# Design review: a nanobody against a SpoIIAA-like protein

The starting design was a nanobody (VHH) modelled against a largely helical surface of a SpoIIAA-like protein from Chryseolinea. Every structure here was computed, and every binding outcome was judged from those predicted interfaces, with nothing measured.

Target sequence: MPHIYTLRQDADEILVVDYTGCNEAQMMQLATKFRELIQTRSEPVLAMAIFNDRTYVTPTFMRHAEKESGAVMPLLEKVAFVGLSTTKRIILQGYNILFGRTFQPFETQEEAIRYLVDRSQSDKKSPY

Starting nanobody: EVQLVESGGGLVQAGGSLRLSCVASGIISDDRLMAWYRQPPGNERDWVATIVLEITYSADSVKGRFTVSRDNAKNTLYLQMNSLEPEDTATYYCWDFIEEIWGQGTLVTVSS

Backbone model:
């Protein structure tokens, strides 16, 4: 059963939403619950979303998730996506350009976690 | 301001083929994510296939049988449906990601 939970990596807390095994309706509900959880945080959030090849990332889910993430954009410090196919990674890059997002795709959770906790860029906005 | 109009539906025998069209009016970029959905009688609307740029993907239930394509010069999205089965009977809808708009739908009936 896909869940929303927290991971601790050293001093950092990562909020996780796991969409694996979910149908579209469940994914829509999880996206809303995830946004609500983000809104309870007093500090910027490190977030990770997990998919696999069997997870249907439908267009209506993508649009719903965009609206939910847009509502909490100032609270999101870094967002990582795990388990997207090559096709869906390309779609994510188009999505990033369209909505001014910097969501990053990774093959493994370990790679995503390393990205999320990397302090080299977290202290302030990009100089550019 | 963008409207979507589906066409090409009708009655077809099982095993047959049909091509649906979705013509977009108004300004629509050729890079837009667009999709086909279908609503079987008495059921909820189900995702069928998506296209963005030249990349397509589809539901497992139609993979290998249905092909989505786009003619950017005509501002038209297509769904080529082959090896049709009675279970494919539904109203087929075109959907645009940016405007979140649906067409009015086109009915496909597949008879035994």
């Amino acid at each position: 059963m896909p869940h929303i939970y927290t991971l601790r990596q050293d001093a950092d807390e990562i909020l996780v939403v796991d969409y694996t095994g979910c149908n579209e309706a469940q994914m829509m509900q999880l996206a809303t619950k995830f946004r609500e959880l983000i809104q309870t945080r007093s500090e910027p959030v490190l977030a990770m979303a997990i998919f696999n090849d069997r997870t249907y990332v439908t267009p209506t889910f993508m649009r719903h998730a965009e609206k939910e993430s847009g509502a909490v954009m100032p609270l999101l410090e870094k967002v990582a996506f795990v388990g997207l196919s090559t096709t869906k990674r390309i779609i994510l890059q188009g999505y990033n350009i369209l909505f001014g997002r910097t969501f990053q795709p990774f093959e493994t959770q370990e790679e995503a976690i390393r990205y999320l906790v990397d302090r080299s860029q977290s202290d302030k906005k990009s100089p550019y | 301001e963008v409207q979507l109009v589906e066409s090409g539906g009708g009655l077809v025998q099982a095993g047959g083929s049909l091509r649906l069209s979705c013509v977009a009016s108004g300004i629509i970029s050729d890079d837009r994510l667009m999709a086909w959905y279908r609503q079987p009688p008495g059921n909820e609307r189900d995702w069928v296939a998506t296209i963005v740029l030249e990349i397509t993907y589809s539901a497992d239930s139609v993979k290998g049988r249905f092909t989505v394509s786009r003619d950017n010069a005509k501002n038209t999205l297509y769904l080529q449906m082959n090896s049709l089965e009675p279970e494919d009977t539904a109203t087929y809808y075109c959907w645009d990601f940016i405007e979140e708009i649906w067409g009015q739908g086109t009915l496909v009936t597949v008879s035994s």

Numbering runs sequentially along each chain and follows no antibody scheme. The nanobody's framework residues Tyr37 and Trp47, with Leu33 and Ala35 of CDR1, gathered around target Pro59. In CDR2, Val52 and Tyr57 lay against target Ile91. In CDR3, Trp95, Phe97 and Glu100 surrounded target Arg63.

Substitutions refer to the nanobody. Each mutant was made from, and compared with, the best design so far, called the template.

## 1. I55F

I55F was predicted to be neutral. In CDR2, Ile55 had only grazed target Thr87 and Ile90, whereas the larger phenylalanine rested on target Ile90, Gln93 and Gly94. Nanobody Val52, Leu53 and Ile98 also gained contacts. The ring evidently had room, but the added contacts brought no clear advantage, and the starting design remained the template.

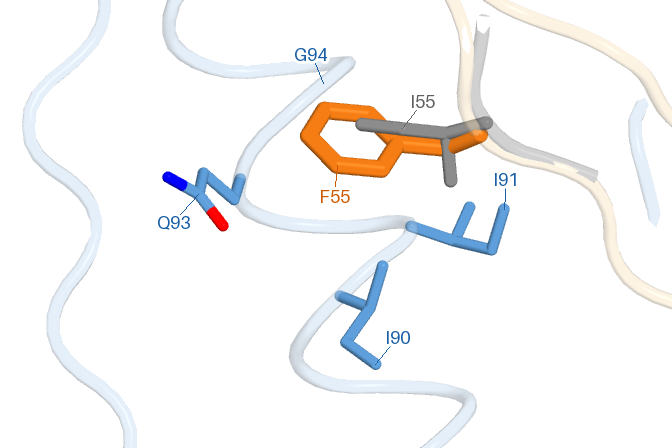
I55F near target Ile90, Ile91, Gln93 and Gly94, with the old side chain in gray, the new one in orange and target residues in blue. These views use one predicted model apiece and draw its polar contacts as dashes; the discussion ignores those that don't recur across predictions.

## 2. R32H + E100D

R32H + E100D underperformed in silico. Arg32 in CDR1 had made no consistent contact, while Glu100 in CDR3 had formed salt bridges with target Arg63 and Lys67. The mutant could not be placed reliably on the target. Shortening the acidic side chain was the likelier cause, though this pair could not establish that.

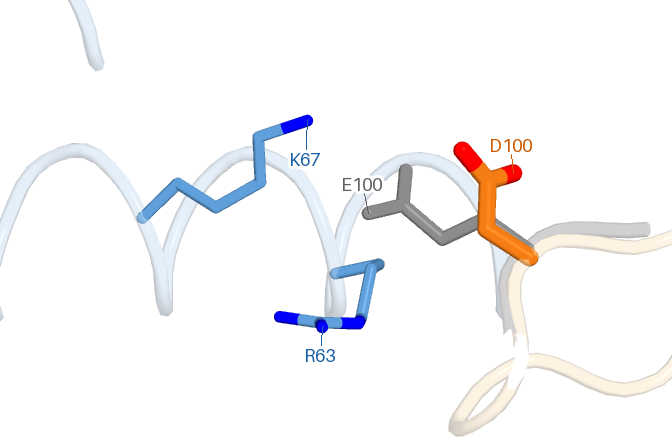
E100D with target Arg63 and Lys67, the mutant overlaid on the template's pose.

## 3. F97Y + E100D

F97Y + E100D was predicted to bind worse. Phe97 in CDR3 had nestled among target Met62, Arg63, Tyr95 and Phe99. The mutant added a hydroxyl to this ring while again shortening Glu100. No dependable pose emerged, and the tyrosine's own effect stayed unknown.

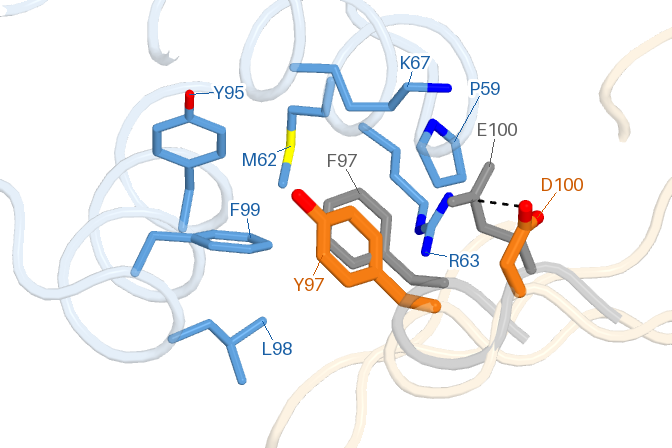
F97Y + E100D with target Met62, Arg63, Lys67, Tyr95 and Phe99.

## 4. Y57A + E100D

Y57A + E100D was predicted to be deleterious. Nanobody Tyr57 had leaned on target Thr87 and Ile91 and hydrogen-bonded to the backbone of target Val57. Alanine lacks both ring and hydroxyl, but with Glu100 also changed, the uncertain pose could not be attributed to their loss.

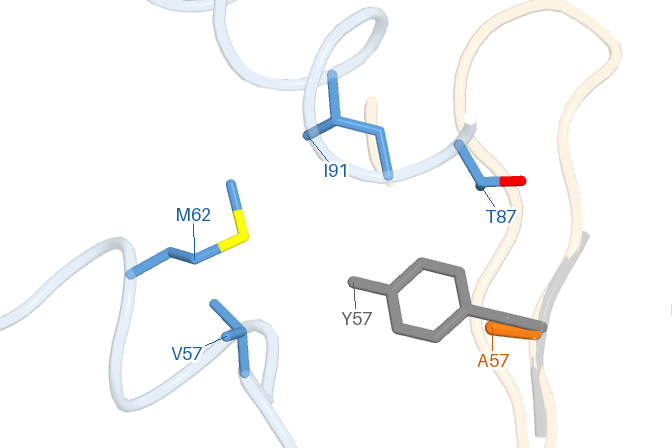
Y57A with target Val57, Met62, Thr87 and Ile91, overlaid on the template's pose.

## 5. E100D

E100D alone underperformed in silico and gave no trustworthy pose. Aspartate keeps glutamate's charge but is one methylene shorter, so reaching target Arg63 and Lys67 probably required the longer chain. This substitution was enough to account for the preceding three results, which therefore said little about R32H, F97Y or Y57A.

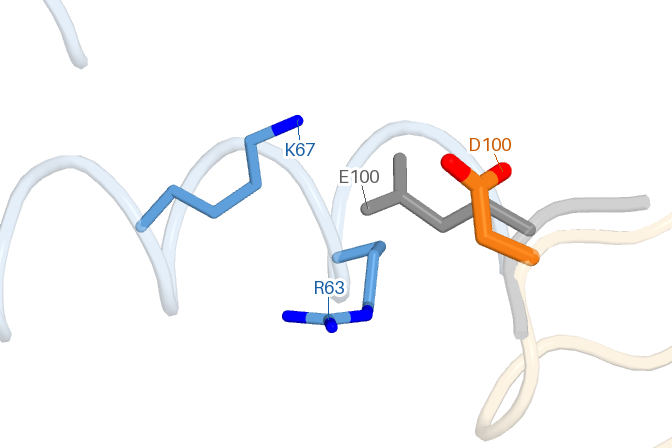
E100D with target Arg63 and Lys67, overlaid on the template's pose.

## 6. W95N + E100R

W95N + E100R was predicted to bind worse, and its placement was unresolved. Nanobody Trp95 had covered target Pro59, Thr60 and Arg63, a surface the small, polar asparagine could hardly replace. Arg100 would put a positive charge beside target Arg63 and Lys67. Either change could have been responsible.

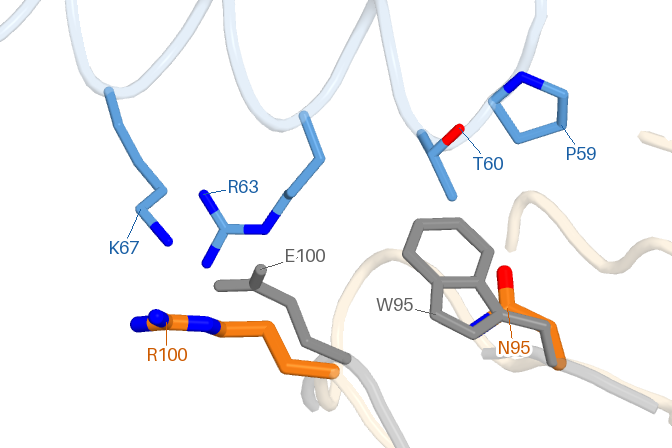
W95N + E100R with target Pro59, Thr60, Arg63 and Lys67, overlaid on the template's pose.

## 7. T50V + Y57F

The prediction for T50V + Y57F was deleterious. Both substitutions removed a CDR2 hydroxyl while roughly preserving shape. Thr50 had touched target Pro59, and Tyr57 had hydrogen-bonded to the backbone of target Val57. Losing that bond may have mattered, but without a reliable pose or separate mutants, the cause remained open.

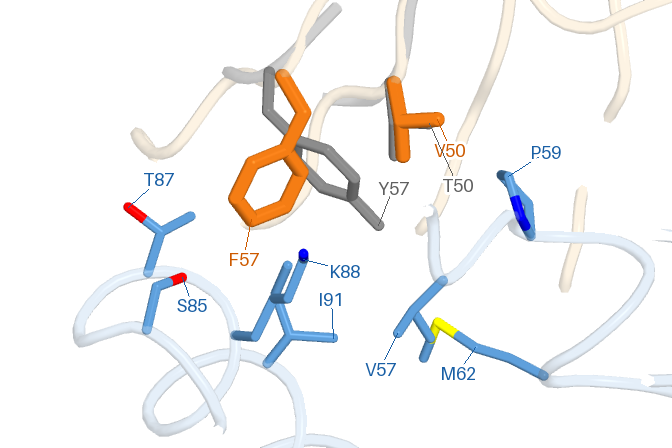
T50V + Y57F with target Val57, Pro59, Thr87 and Ile91, overlaid on the template's pose.

## 8. F97Q

F97Q underperformed in silico, with no convincing pose. Glutamine replaced the ring that had sat against target Met62, Tyr95 and Phe99 with a flexible, polar chain. That mostly nonpolar patch appeared to need a broad hydrophobic face.

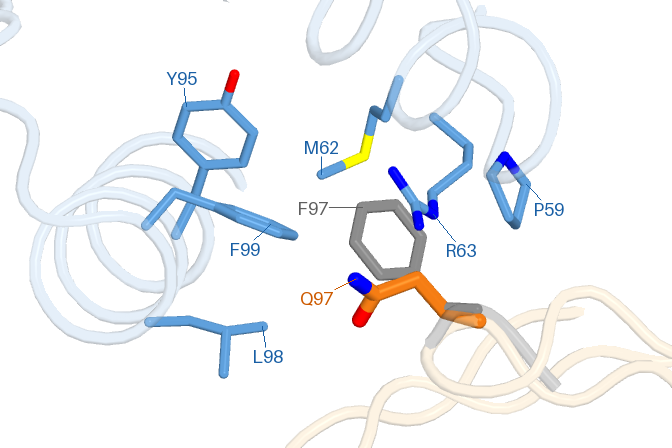
F97Q with target Met62, Arg63, Tyr95 and Phe99, overlaid on the template's pose.

## 9. E100Y

E100Y was predicted to be deleterious and left the binding mode uncertain. Tyrosine is long enough to approach target Arg63 and Lys67 but cannot supply glutamate's salt bridges. Together with E100D, this suggested that the position needed both reach and negative charge.

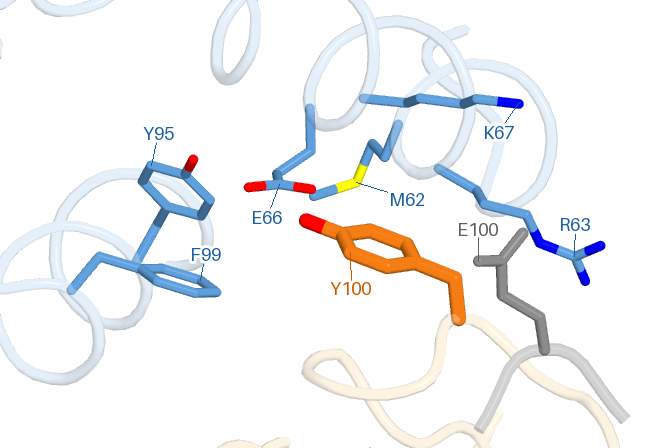
E100Y with target Arg63, Glu66 and Lys67.

## 10. A35S + F97Y + I98T

A35S + F97Y + I98T was predicted to bind worse. Each substitution introduced a hydroxyl at a largely nonpolar contact: Ala35 had met target Pro59, Phe97 the patch around target Met62, and Ile98 target Leu98. The added polarity may have been costly, but the mutant had no reliable pose and no single change could be blamed.

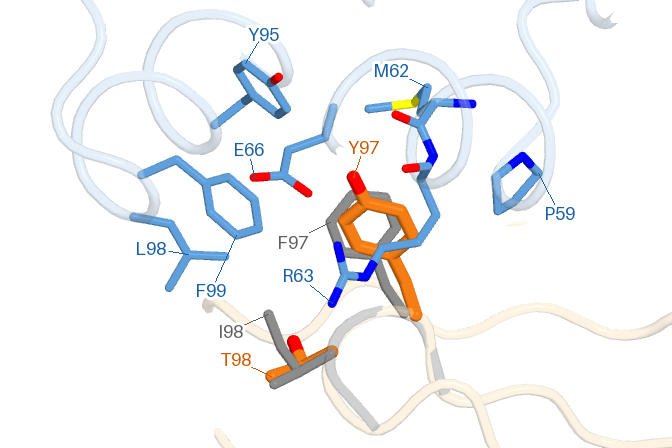
F97Y and I98T with target Met62, Arg63, Tyr95, Leu98 and Phe99, overlaid on the template's pose.

## 11. F97E

F97E underperformed in silico and could not be positioned with confidence. Although target Arg63 offered a possible partner for the acid, the aromatic contact with target Met62, Tyr95 and Phe99 was forfeited. As with glutamine, the missing ring was the simplest explanation.

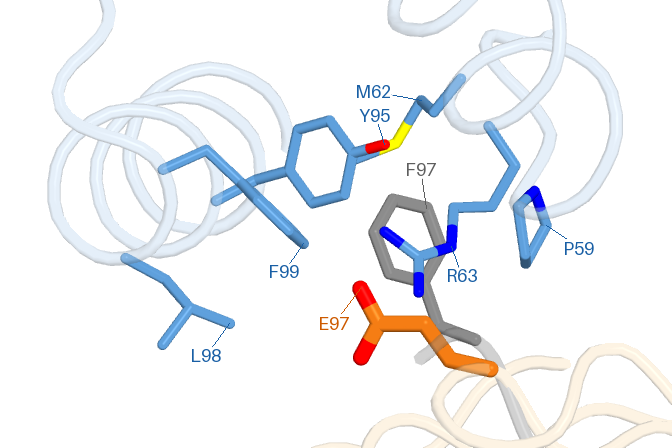
F97E with target Met62, Arg63, Tyr95 and Phe99.

## 12. I55F + F97Y + I98Q

I55F + F97Y + I98Q outperformed the template in silico and replaced it. Tyr97 kept ring contacts with target Met62, Arg63 and Phe99, and added hydrogen bonds to target Glu66 and the backbone of target Met62. Phe55 settled against target Ile90 and Gly94, while nanobody Val52 and Leu53 gained contacts along the same helix.

There were losses too. Gln98 only brushed the target, giving up Ile98's contact with target Leu98 and its backbone hydrogen bond to target Arg63, and nanobody Leu33 loosened from target Pro59. The tyrosine's new bonds were a plausible source of the gain, since I55F alone had been neutral, but the gain could be assigned only to the combination.

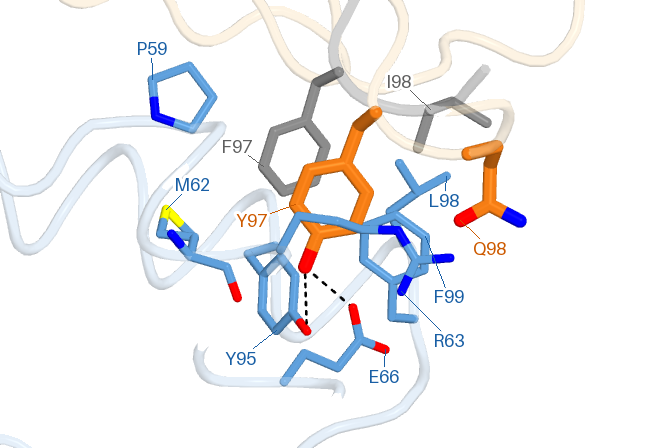
F97Y and I98Q with target Met62, Arg63, Glu66, Tyr95, Leu98 and Phe99.

## 13. D31K + L33F

D31K + L33F was predicted to be beneficial and became the template. In CDR1, Leu33 had been only marginally in contact with target Pro59 and Leu98, whereas Phe33 reached target Pro59, Met62, Tyr95 and Phe99. Asp31 had skimmed target Leu98, and Lys31 made no lasting contact. Better filling of the hydrophobic patch was the likely explanation, although the charge reversal was not tested separately.

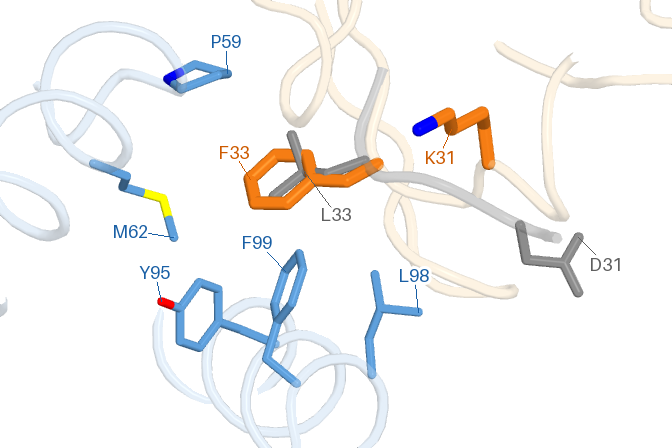
D31K + L33F with target Pro59, Met62, Tyr95, Leu98 and Phe99.

## 14. Y57D

Y57D was predicted to bind far better and was carried forward as the template. By this stage, nanobody Tyr57 lay against target Thr87, Lys88 and Ile91 without its original hydrogen bond. Asp57 retained contact with Thr87 and Ile91, hydrogen-bonded to Thr87 and formed a salt bridge with Lys88. The backbone of nanobody Asp60 also gained a hydrogen bond to target Tyr56.

As the only substitution, Y57D accounted for the large gain. A short acid apparently suited the target's neighboring hydroxyl and positive charge better than an aromatic ring did.

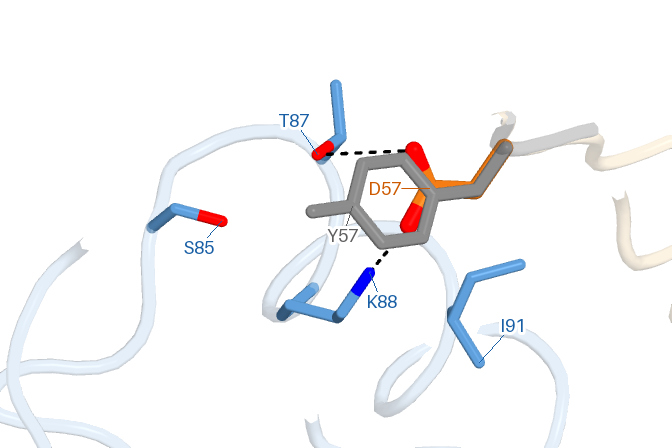
Y57D with target Ser85, Thr87, Lys88 and Ile91.

## 15. T50I

T50I made no appreciable difference in silico, so the template kept Thr50. Isoleucine touched the same target residues, Pro59 and Ile91. Nanobody Asp46 and Trp47 gained hydrogen bonds to target Tyr56, but nanobody Asp60 lost its backbone bond there, and Glu100 lost its salt bridge to target Arg63. These shifts may have offset each other, and the hydroxyl at position 50 seemed dispensable in this template.

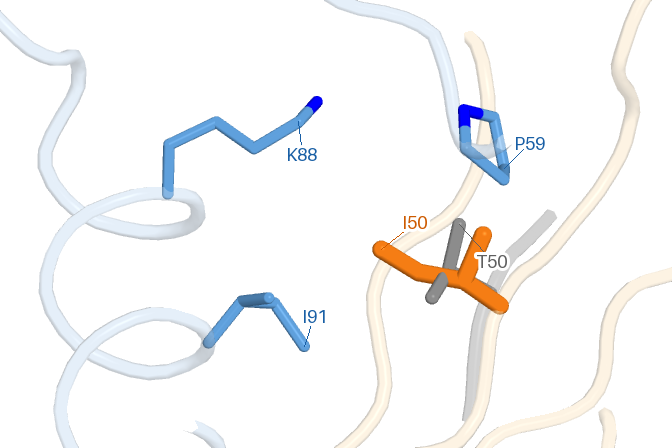
T50I with target Pro59, Lys88 and Ile91.

## 16. V52T + F55L + D57K

V52T + F55L + D57K was predicted to bind far worse, and no credible pose was found. Thr52 brought a hydroxyl to where valine had met target Ile91, Gly94 and Leu98. Leu55 removed the ring lying over target Ile90 and Gly94. Lys57 replaced the partner of target Lys88 with a like charge. Given the Y57D result, that reversal was the leading suspect, though all three could have contributed.

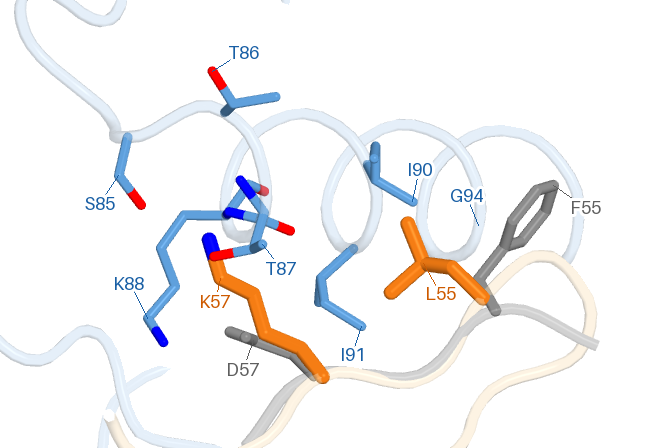
F55L and D57K with target Thr87, Lys88, Ile90, Ile91 and Gly94, overlaid on the template's pose.

## The final design

Mutant 14 was the best overall, carrying D31K + L33F + I55F + Y57D + F97Y + I98Q. It had a confidently modelled interface and was predicted to bind far better than the starting design.

Final nanobody: EVQLVESGGGLVQAGGSLRLSCVASGIISDKRFMAWYRQPPGNERDWVATIVLEFTDSADSVKGRFTVSRDNAKNTLYLQMNSLEPEDTATYYCWDYQEEIWGQGTLVTVSS

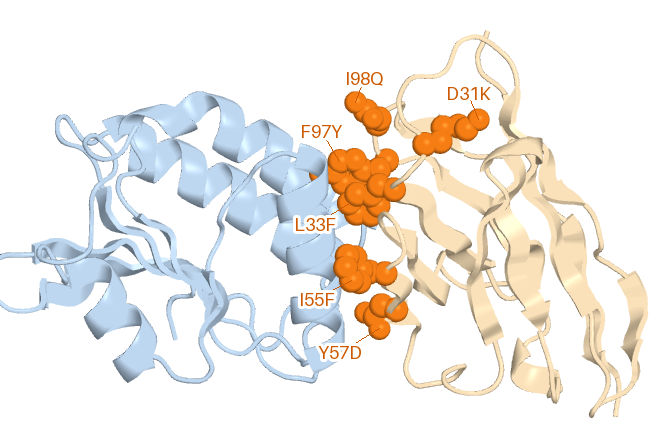
The whole final complex, with the target in pale blue, the nanobody in pale orange and side chains that differ from the start as orange spheres.

## What this target wants from a binder

The predictions favored a hydrophobic center flanked by well-placed acids. The clearest preferences were for aspartate at nanobody position 57, facing target Thr87 and Lys88, and glutamate at position 100, reaching target Arg63 and Lys67. Between them, the patch of target Met62, Tyr95 and Phe99 favored an aromatic at position 97 and probably another at 33. Tyrosine at 97 also reached target Glu66, though its benefit was seen only in combination.

Nanobody Val52, Leu53 and Phe55 supplied nonpolar cover for the target helix from Ile90 to Leu98. Nanobody Ala35, Tyr37, Trp47, Trp95 and Trp102 enclosed target Pro59 and Thr60 in both the starting and final designs, but none was tested alone.

The predictions argued against shortening or neutralizing Glu100 and against replacing the ring at 97 with a flexible polar chain. Positive charge at 57 or 100 also looked unfavorable, on the weaker evidence of combined substitutions. Extra hydrophobic bulk at 50 or 55 offered no predicted gain by itself.